# A nanobody against an HPr domain-containing protein

The starting design was a 125-residue nanobody (VHH) that sat against a mostly helical face of its target, an HPr domain-containing protein from Alphaproteobacteria. All structures were computer models, and all binding effects were predicted from them rather than measured.

Target sequence: MSEQTATASAKIINKLGLHIRPSRHFSSLVRSWDAIVTVRNQDRMAAGDSQLDLLMLLANEGTVLEISATGPQAREAVDSLVKLIEDRFGERE

Starting design: EVQLLESGGGEVQPGGSLRLSCAASGFTVSESFMSWYRQAPGKQREWVSTIILGGLTFYAESVKGRFTISRDNAKNTLYLQMSSLRAEDTAVYYCAKTPVDDDSGRRRGRGPDYWGQGTLVTVKP

Folding the sequences together gives this model.
């Protein structure tokens, strides 16, 4: 229960992709969980709690991100991040 | 100084409803990620619900469909509306805050940085 591993894939569906505002929301949501999150776009990797790392993923609309987490709240972290992506990071388009 | 003050706890019959409040000071609720946690006797504190910027909400599976997190930005207050309460919902409920901005050389995510004192909810058999 104290150490969990969780993974998921999620497709970017907002028009502007993982730009400044979505990356800030993503990293802030990661920090709300007791978990270590890593995000991958093919050969690019990001620490999920780093807005700069996330921006450098260069993840446009249509990109499938691989999200991995370890820690006591790993499943919560992964599930909430998938939902944030599916909500288009709160953007209309 | 950040402060979180929970209220609204009490005794209720199974199937009943309660609304918990968390009055915040020292920061703006709508600019933070806000959560409810609970701790039943003899158990570890467990996550219940989170509301983030823009109003997106998340719920633990055990409370989905029964609990609703919300906020009132004018009153700087977080709420948890609980319905269809069950004996297993008996716990001390805590309001918690996580900052949005990362202005430290931060280690990995550690969850909330500020917690309220808690309010007791008892669902009678």
């Amino acid at each position: 229960m104290s150490e969990q591993t969780a993974t998921a894939s999620a497709k970017i569906i907002n028009k502007l992709g993982l730009h400044i505002r979505p990356s800030r929301h993503f990293s802030s949501l990661v920090r709300s969980w007791d978990a270590i999150v890593t995000v991958r776009n093919q050969d690019r990797m990001a620490a999920g709690d780093s807005q700069l790392d996330l921006l450098m993923l260069l993840a446009n609309e249509g990109t499938v991100l691989e999200i991995s987490a370890t820690g006591p709240q790993a499943r919560e972290a992964v599930d909430s991040l998938v939902k944030l992506i599916e909500d288009r990071f709160g953007e209309r388009e | 100084e950040v402060q979180l003050l929970e209220s609204g706890g009490g005794e209720v019959q199974p199937g009943g409803s309660l609304r918990l409040s968390c009055a915040a000071s020292g920061f703006t609720v709508s600019e933070s990620f806000m959560s409810w946690y609970r701790q039943a006797p003899g158990k570890q504190r467990e996550w219940v619900s989170t509301i983030i910027l823009g109003g997106l909400t998340f719920y633990a599976e055990s409370v989905k469909g029964r609990f609703t997190i919300s906020r009132d930005n004018a009153k700087n207050t977080l709420y948890l509306q609980m319905s269809s309460l069950r004996a297993e919902d008996t716990a001390v409920y805590y309001c918690a805050k996580t900052p949005v901005d990362d202005d430290s050389g931060r280690r990995r995510g550690r969850g909330p940085d500020y917690w309220g004192q808690g309010t007791l909810v008892t669902v009678k058999p």

Numbering is sequential along each chain, with no antibody scheme. The binder's F33, in CDR1, rested on target S28 and L29, and its framework W47 on target W33 and E76. In CDR2, L53 met target H25, L56 met target L84 and D87, and F58 covered target L29, S80 and K83. CDR3 reached across target R24, S28, R31, S32 and I36. Each variant was built on the best design so far, called the template.

## CDR2 against the target helices

Once F to H at position 58 was made, the predicted interaction was severely undermined. The binder's phenylalanine had lain against target L29, S80 and K83, whereas the histidine variant could not be placed reliably, leaving no new contacts to interpret.

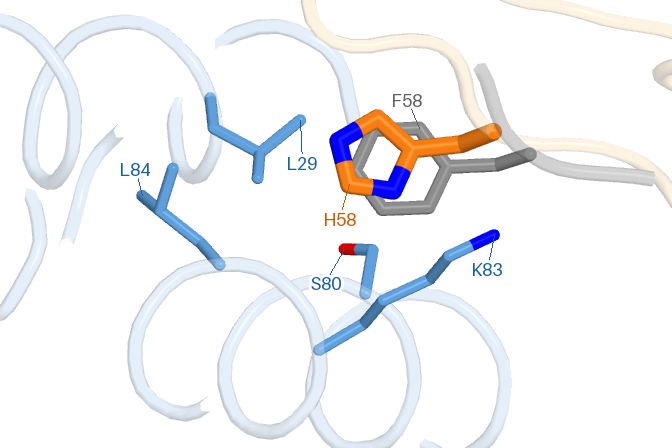
F to H at position 58 beside target L29, S80, K83 and L84, with the old side chain gray, the new one orange and target residues blue. These views use one predicted model apiece and draw its polar contacts as dashes; the text counts only contacts that most of the models share.

F to R at position 58 also seemed to hurt modelled binding badly, and again no dependable pose emerged. A positive charge may have been unwelcome near target K83, although that would not readily explain the result with histidine, which is usually neutral.

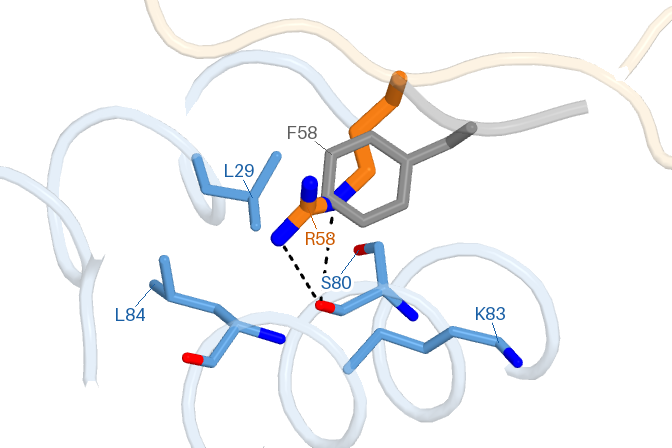
F to R at position 58, with target L29, S80, K83 and L84.

## CDR3 around target R31 and S32

Predicted binding after G to S at position 111 was far weaker. The binder's glycine had shared a backbone-to-backbone hydrogen bond with target R31, while the serine variant's placement was uncertain. Glycine allows close approaches and unusual backbone angles, either of which this spot may have needed.

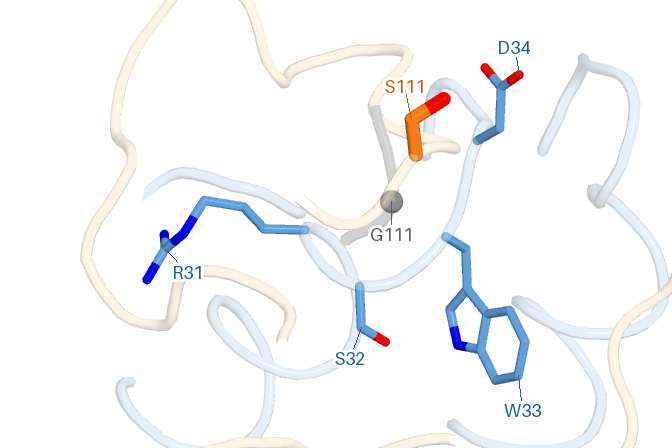
G to S at position 111, laid onto the earlier design's pose, with target R31, S32, W33 and D34.

Together, D to R at position 101 and D to P at position 102 rendered the binder less potent at binding the target in the model. Both aspartates had brushed target R31, and D101 also target R24. The new R101 made a backbone hydrogen bond to target R31, P102 had no lasting contact, and binder D103 gained a hydrogen bond to target S50. Removing acids near target arginines plausibly worsened the charge match, but neither swap was tested alone.

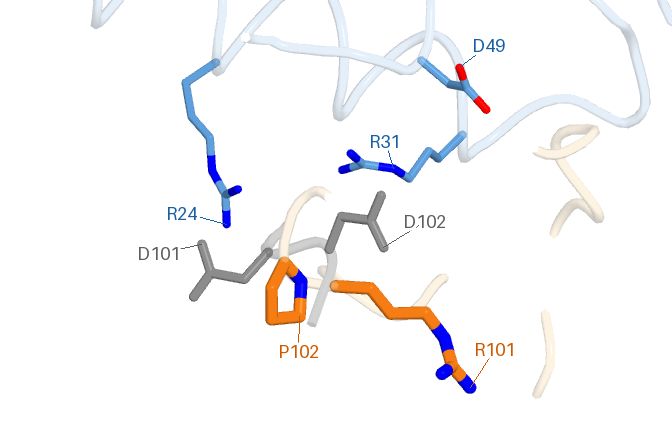
D to R at position 101 and D to P at position 102, with target R24, R31 and D49.

Introducing P to H at position 112 greatly decreased the binder's predicted affinity. The proline had only grazed target S32, and the histidine variant gave no trustworthy pose. So light a contact did not explain the loss; proline's rigid ring may have helped shape CDR3.

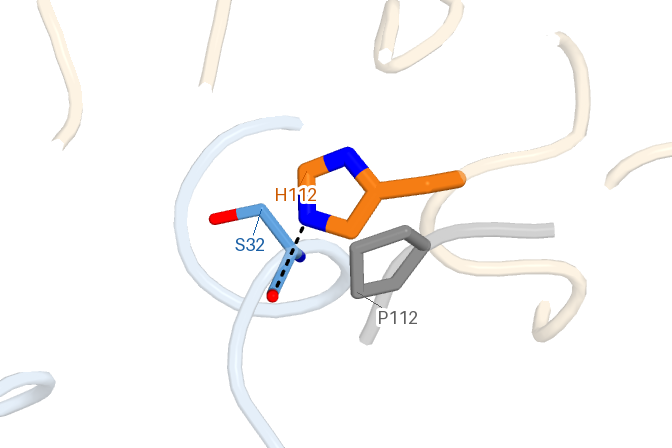
P to H at position 112, with target S32.

## CDR1 and CDR3 along target S28 to I36

The change from F to I at position 33 made the binder's modelled hold much tighter. Phenylalanine had rested on target S28 and L29, while isoleucine sat against target S28 and S32. A compact, branched side chain probably fitted this helix surface better than a broad ring. This variant replaced the starting design as the template.

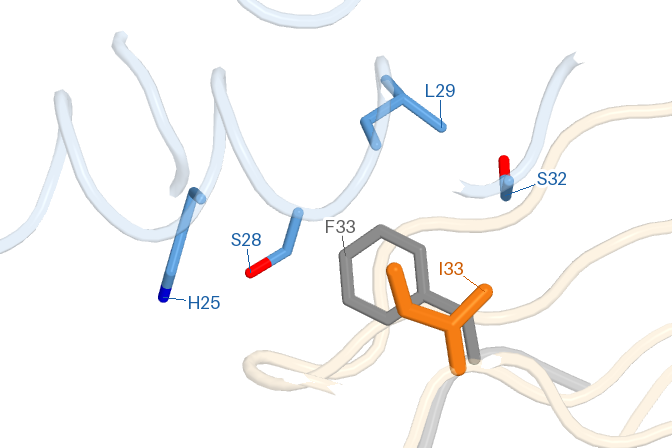
F to I at position 33, with target H25, S28, L29 and S32.

Once E to D at position 31 and G to W at position 109 were made, the predicted interaction was strengthened. Binder position 31 had no persistent contact before or after. Binder position 109 traded a backbone hydrogen bond with target A35 for a light touch on target R31, while its neighbour R110 gained a salt bridge to target D34 and packing against target I36. The benefit may have come from CDR3 resettling, though neither swap could be credited alone. Both entered the template.

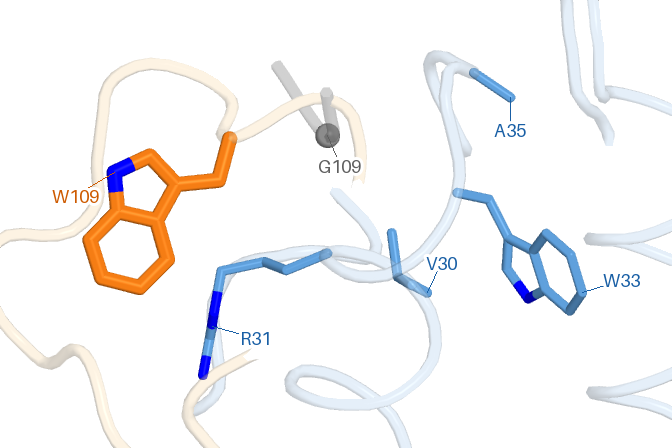
G to W at position 109, with target V30, R31, W33 and A35.

T to L at position 98 seemed to hurt computed binding greatly. Threonine had touched target R31 and S32, and leucine kept only S32. Binder I52 gained contact with target L29, but binder V100 lost its packing on target S28, and binder R110 let go of target D34 and I36. The bulkier side chain probably displaced the loop.

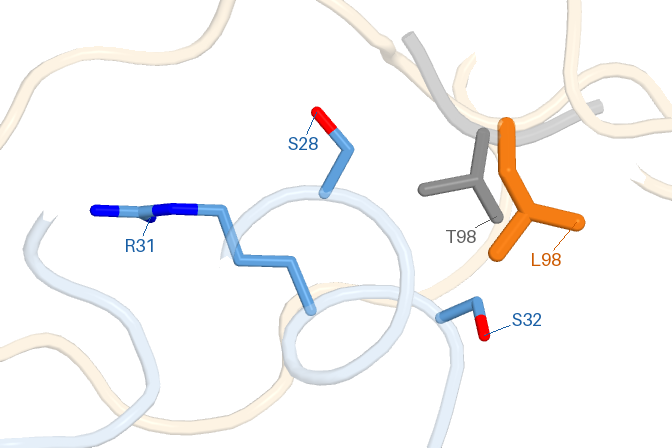
T to L at position 98, with target S28, R31 and S32.

## CDR2 and CDR1 on the helical face

Predicted binding after F to Q at position 58 was about the same, so the template kept phenylalanine. Glutamine left target L29 and K83, retained S80, reached target W33 and hydrogen-bonded to the backbone of target E76. Other contacts shifted, with gains and losses. The new interactions apparently compensated for the ring, so aromatic character was not essential here, although histidine and arginine had been tried on an earlier template.

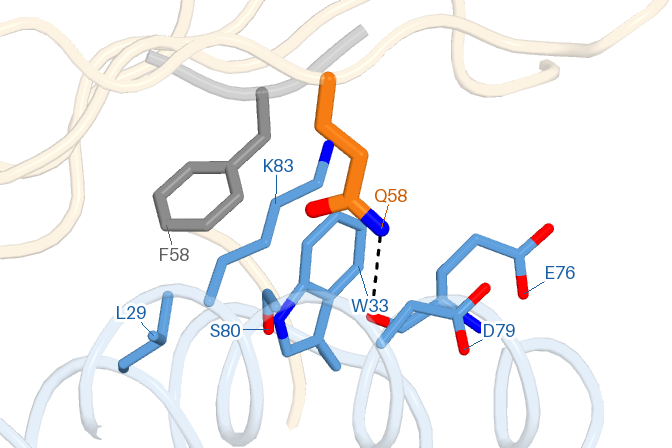
F to Q at position 58, with target L29, W33, E76, S80 and K83.

L to Y at position 53 left the binder's expected potency roughly unchanged. Both side chains lay against target H25, and tyrosine added a hydrogen bond to target R21. Binder I52 gained packing on target L29, while binder V100 lost its backbone hydrogen bond to target R31. These changes may have cancelled, and leucine stayed.

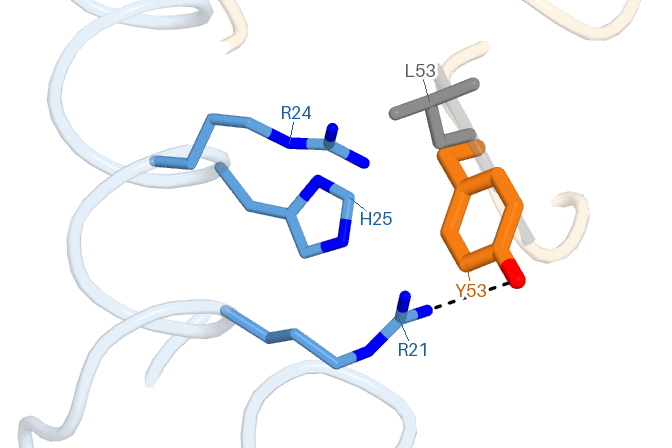
L to Y at position 53, with target R21, R24 and H25.

Introducing I to F at position 33, a reversion, sharply decreased predicted affinity. In this template isoleucine touched target S28, L29 and S32, and the ring gave up S32. CDR3 found some new contacts but lost salt bridges to target R24 and D34, suggesting that bulk in CDR1 disturbed it.

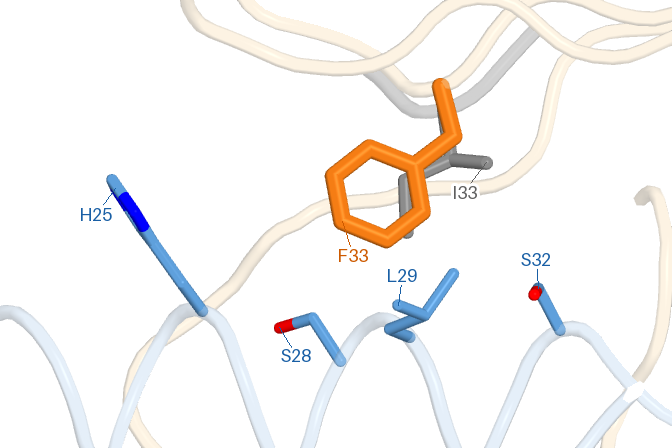
I to F at position 33, with target H25, S28, L29 and S32.

The change from I to L at position 52 left the modelled hold neither clearly tighter nor looser. Isoleucine had skimmed target L29 and L84, and leucine settled more fully on L29. Binder D101 switched its salt bridge from target R24 to R31, and binder V100 lost its backbone bond to that same R31. Either aliphatic shape seemed acceptable, and isoleucine stayed.

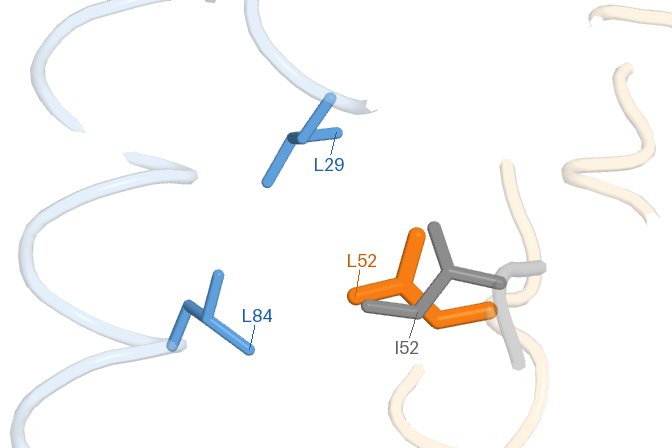
I to L at position 52, with target L29 and L84.

## Loop contacts from target H25 to D87

Once W to Y at position 109 was made, the predicted interaction was largely preserved. Tryptophan's faint contact with target R31 gave way to no consistent contact, and binder R110 lost its salt bridge to target D34. Neither interaction therefore appeared indispensable. The template kept tryptophan.

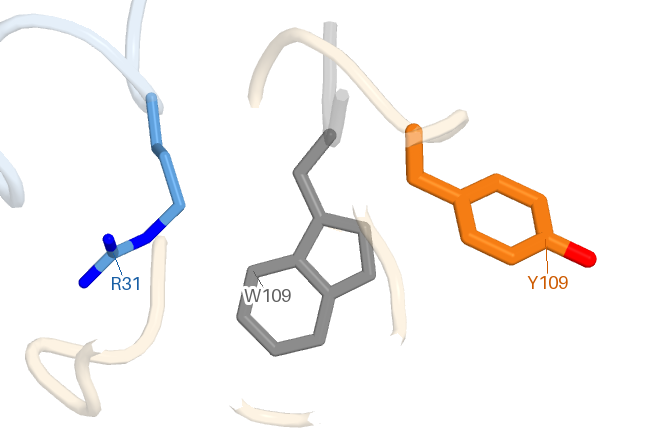
W to Y at position 109, with target R31.

G to F at position 55 seemed to help computed binding. Glycine had made no stable contact, whereas the ring lay against target D87. Binder I52 gained packing on target L29, and CDR3 gained contacts with target H25 and S28. Binder L56 left target L84, and backbone hydrogen bonds to target K83 and R31 disappeared. The added surface coverage probably outweighed those losses, and this variant became the template.

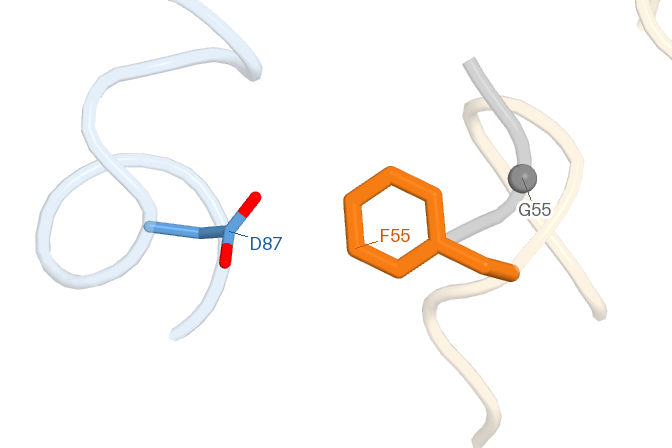
G to F at position 55, with target D87.

Predicted binding after I to F at position 33, repeated on this new template, was far weaker. The ring again kept target S28 and L29 but missed S32, while binder V100 and D102 lost packing on target H25 and R24, respectively. The preference for isoleucine thus held in every background tested.

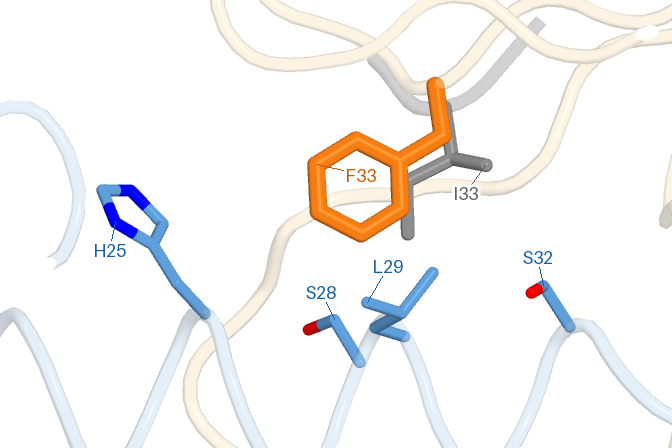
I to F at position 33, with target H25, S28, L29 and S32.

Together, L to F at position 53 and D to E at position 102 rendered the binder far less potent at binding in the model. Binder position 53 kept target H25 but lost L84. Binder D102 had formed a salt bridge with target R24 and a hydrogen bond with target Q51, whereas glutamate merely brushed target R31. Binder D101 also lost its bonds to target S28 and R31, although CDR2 gained contacts with target G90 and K83. The longer acid may have fitted poorly, but the two swaps were not separated. The template stood.

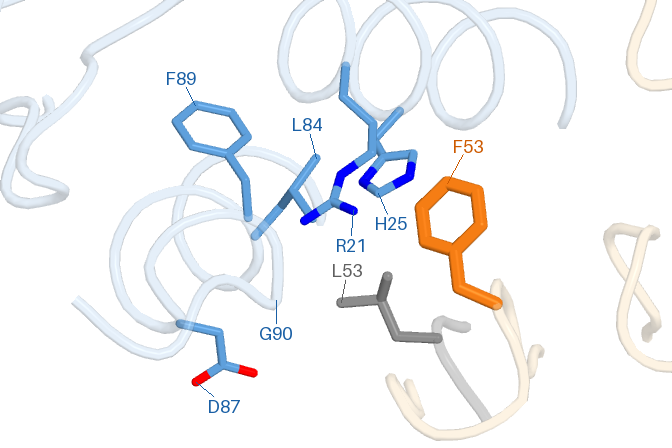
L to F at position 53, with target R21, H25, L84, D87, F89 and G90.

## The whole interface

The best design carried E to D at position 31, F to I at position 33, G to F at position 55 and G to W at position 109. It was predicted to bind far better than the start, with a confidently modelled interface.

Final design: EVQLLESGGGEVQPGGSLRLSCAASGFTVSDSIMSWYRQAPGKQREWVSTIILGFLTFYAESVKGRFTISRDNAKNTLYLQMSSLRAEDTAVYYCAKTPVDDDSGRRRWRGPDYWGQGTLVTVKP

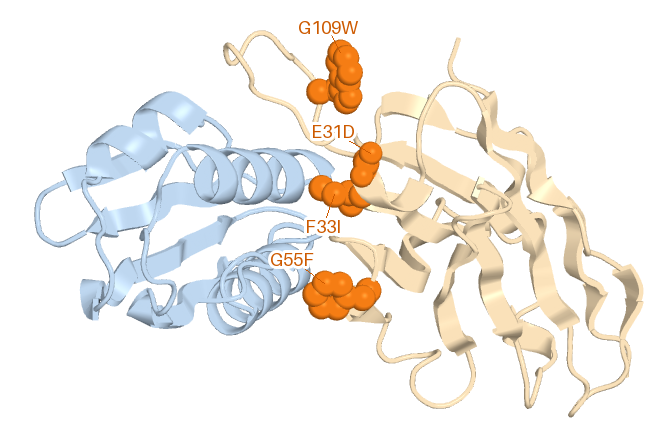
The final complex, with the target pale blue, the binder pale orange and side chains that differ from the start as orange spheres.

The predictions most clearly favored compact, branched isoleucine at binder position 33, against target S28, L29 and S32. Around it, the binder's hydrophobic W47, I52, L53, L56 and F58 covered the helices, and a ring at 55 extended the patch over target D87. Leucine at 52, tyrosine at 53 and glutamine at 58 were each tolerated.

In CDR3, the favored design paired opposite charges: binder aspartates 101 to 103 faced target R24 and R31, and binder R110 met target D34. Binder T98 and V100 supplied compact packing, G111 a backbone hydrogen bond, and P112 perhaps the loop's shape.

The predictions argued against phenylalanine at binder position 33, histidine or arginine at 58, leucine at 98, serine at 111, histidine at 112, and both paired swaps that replaced D102.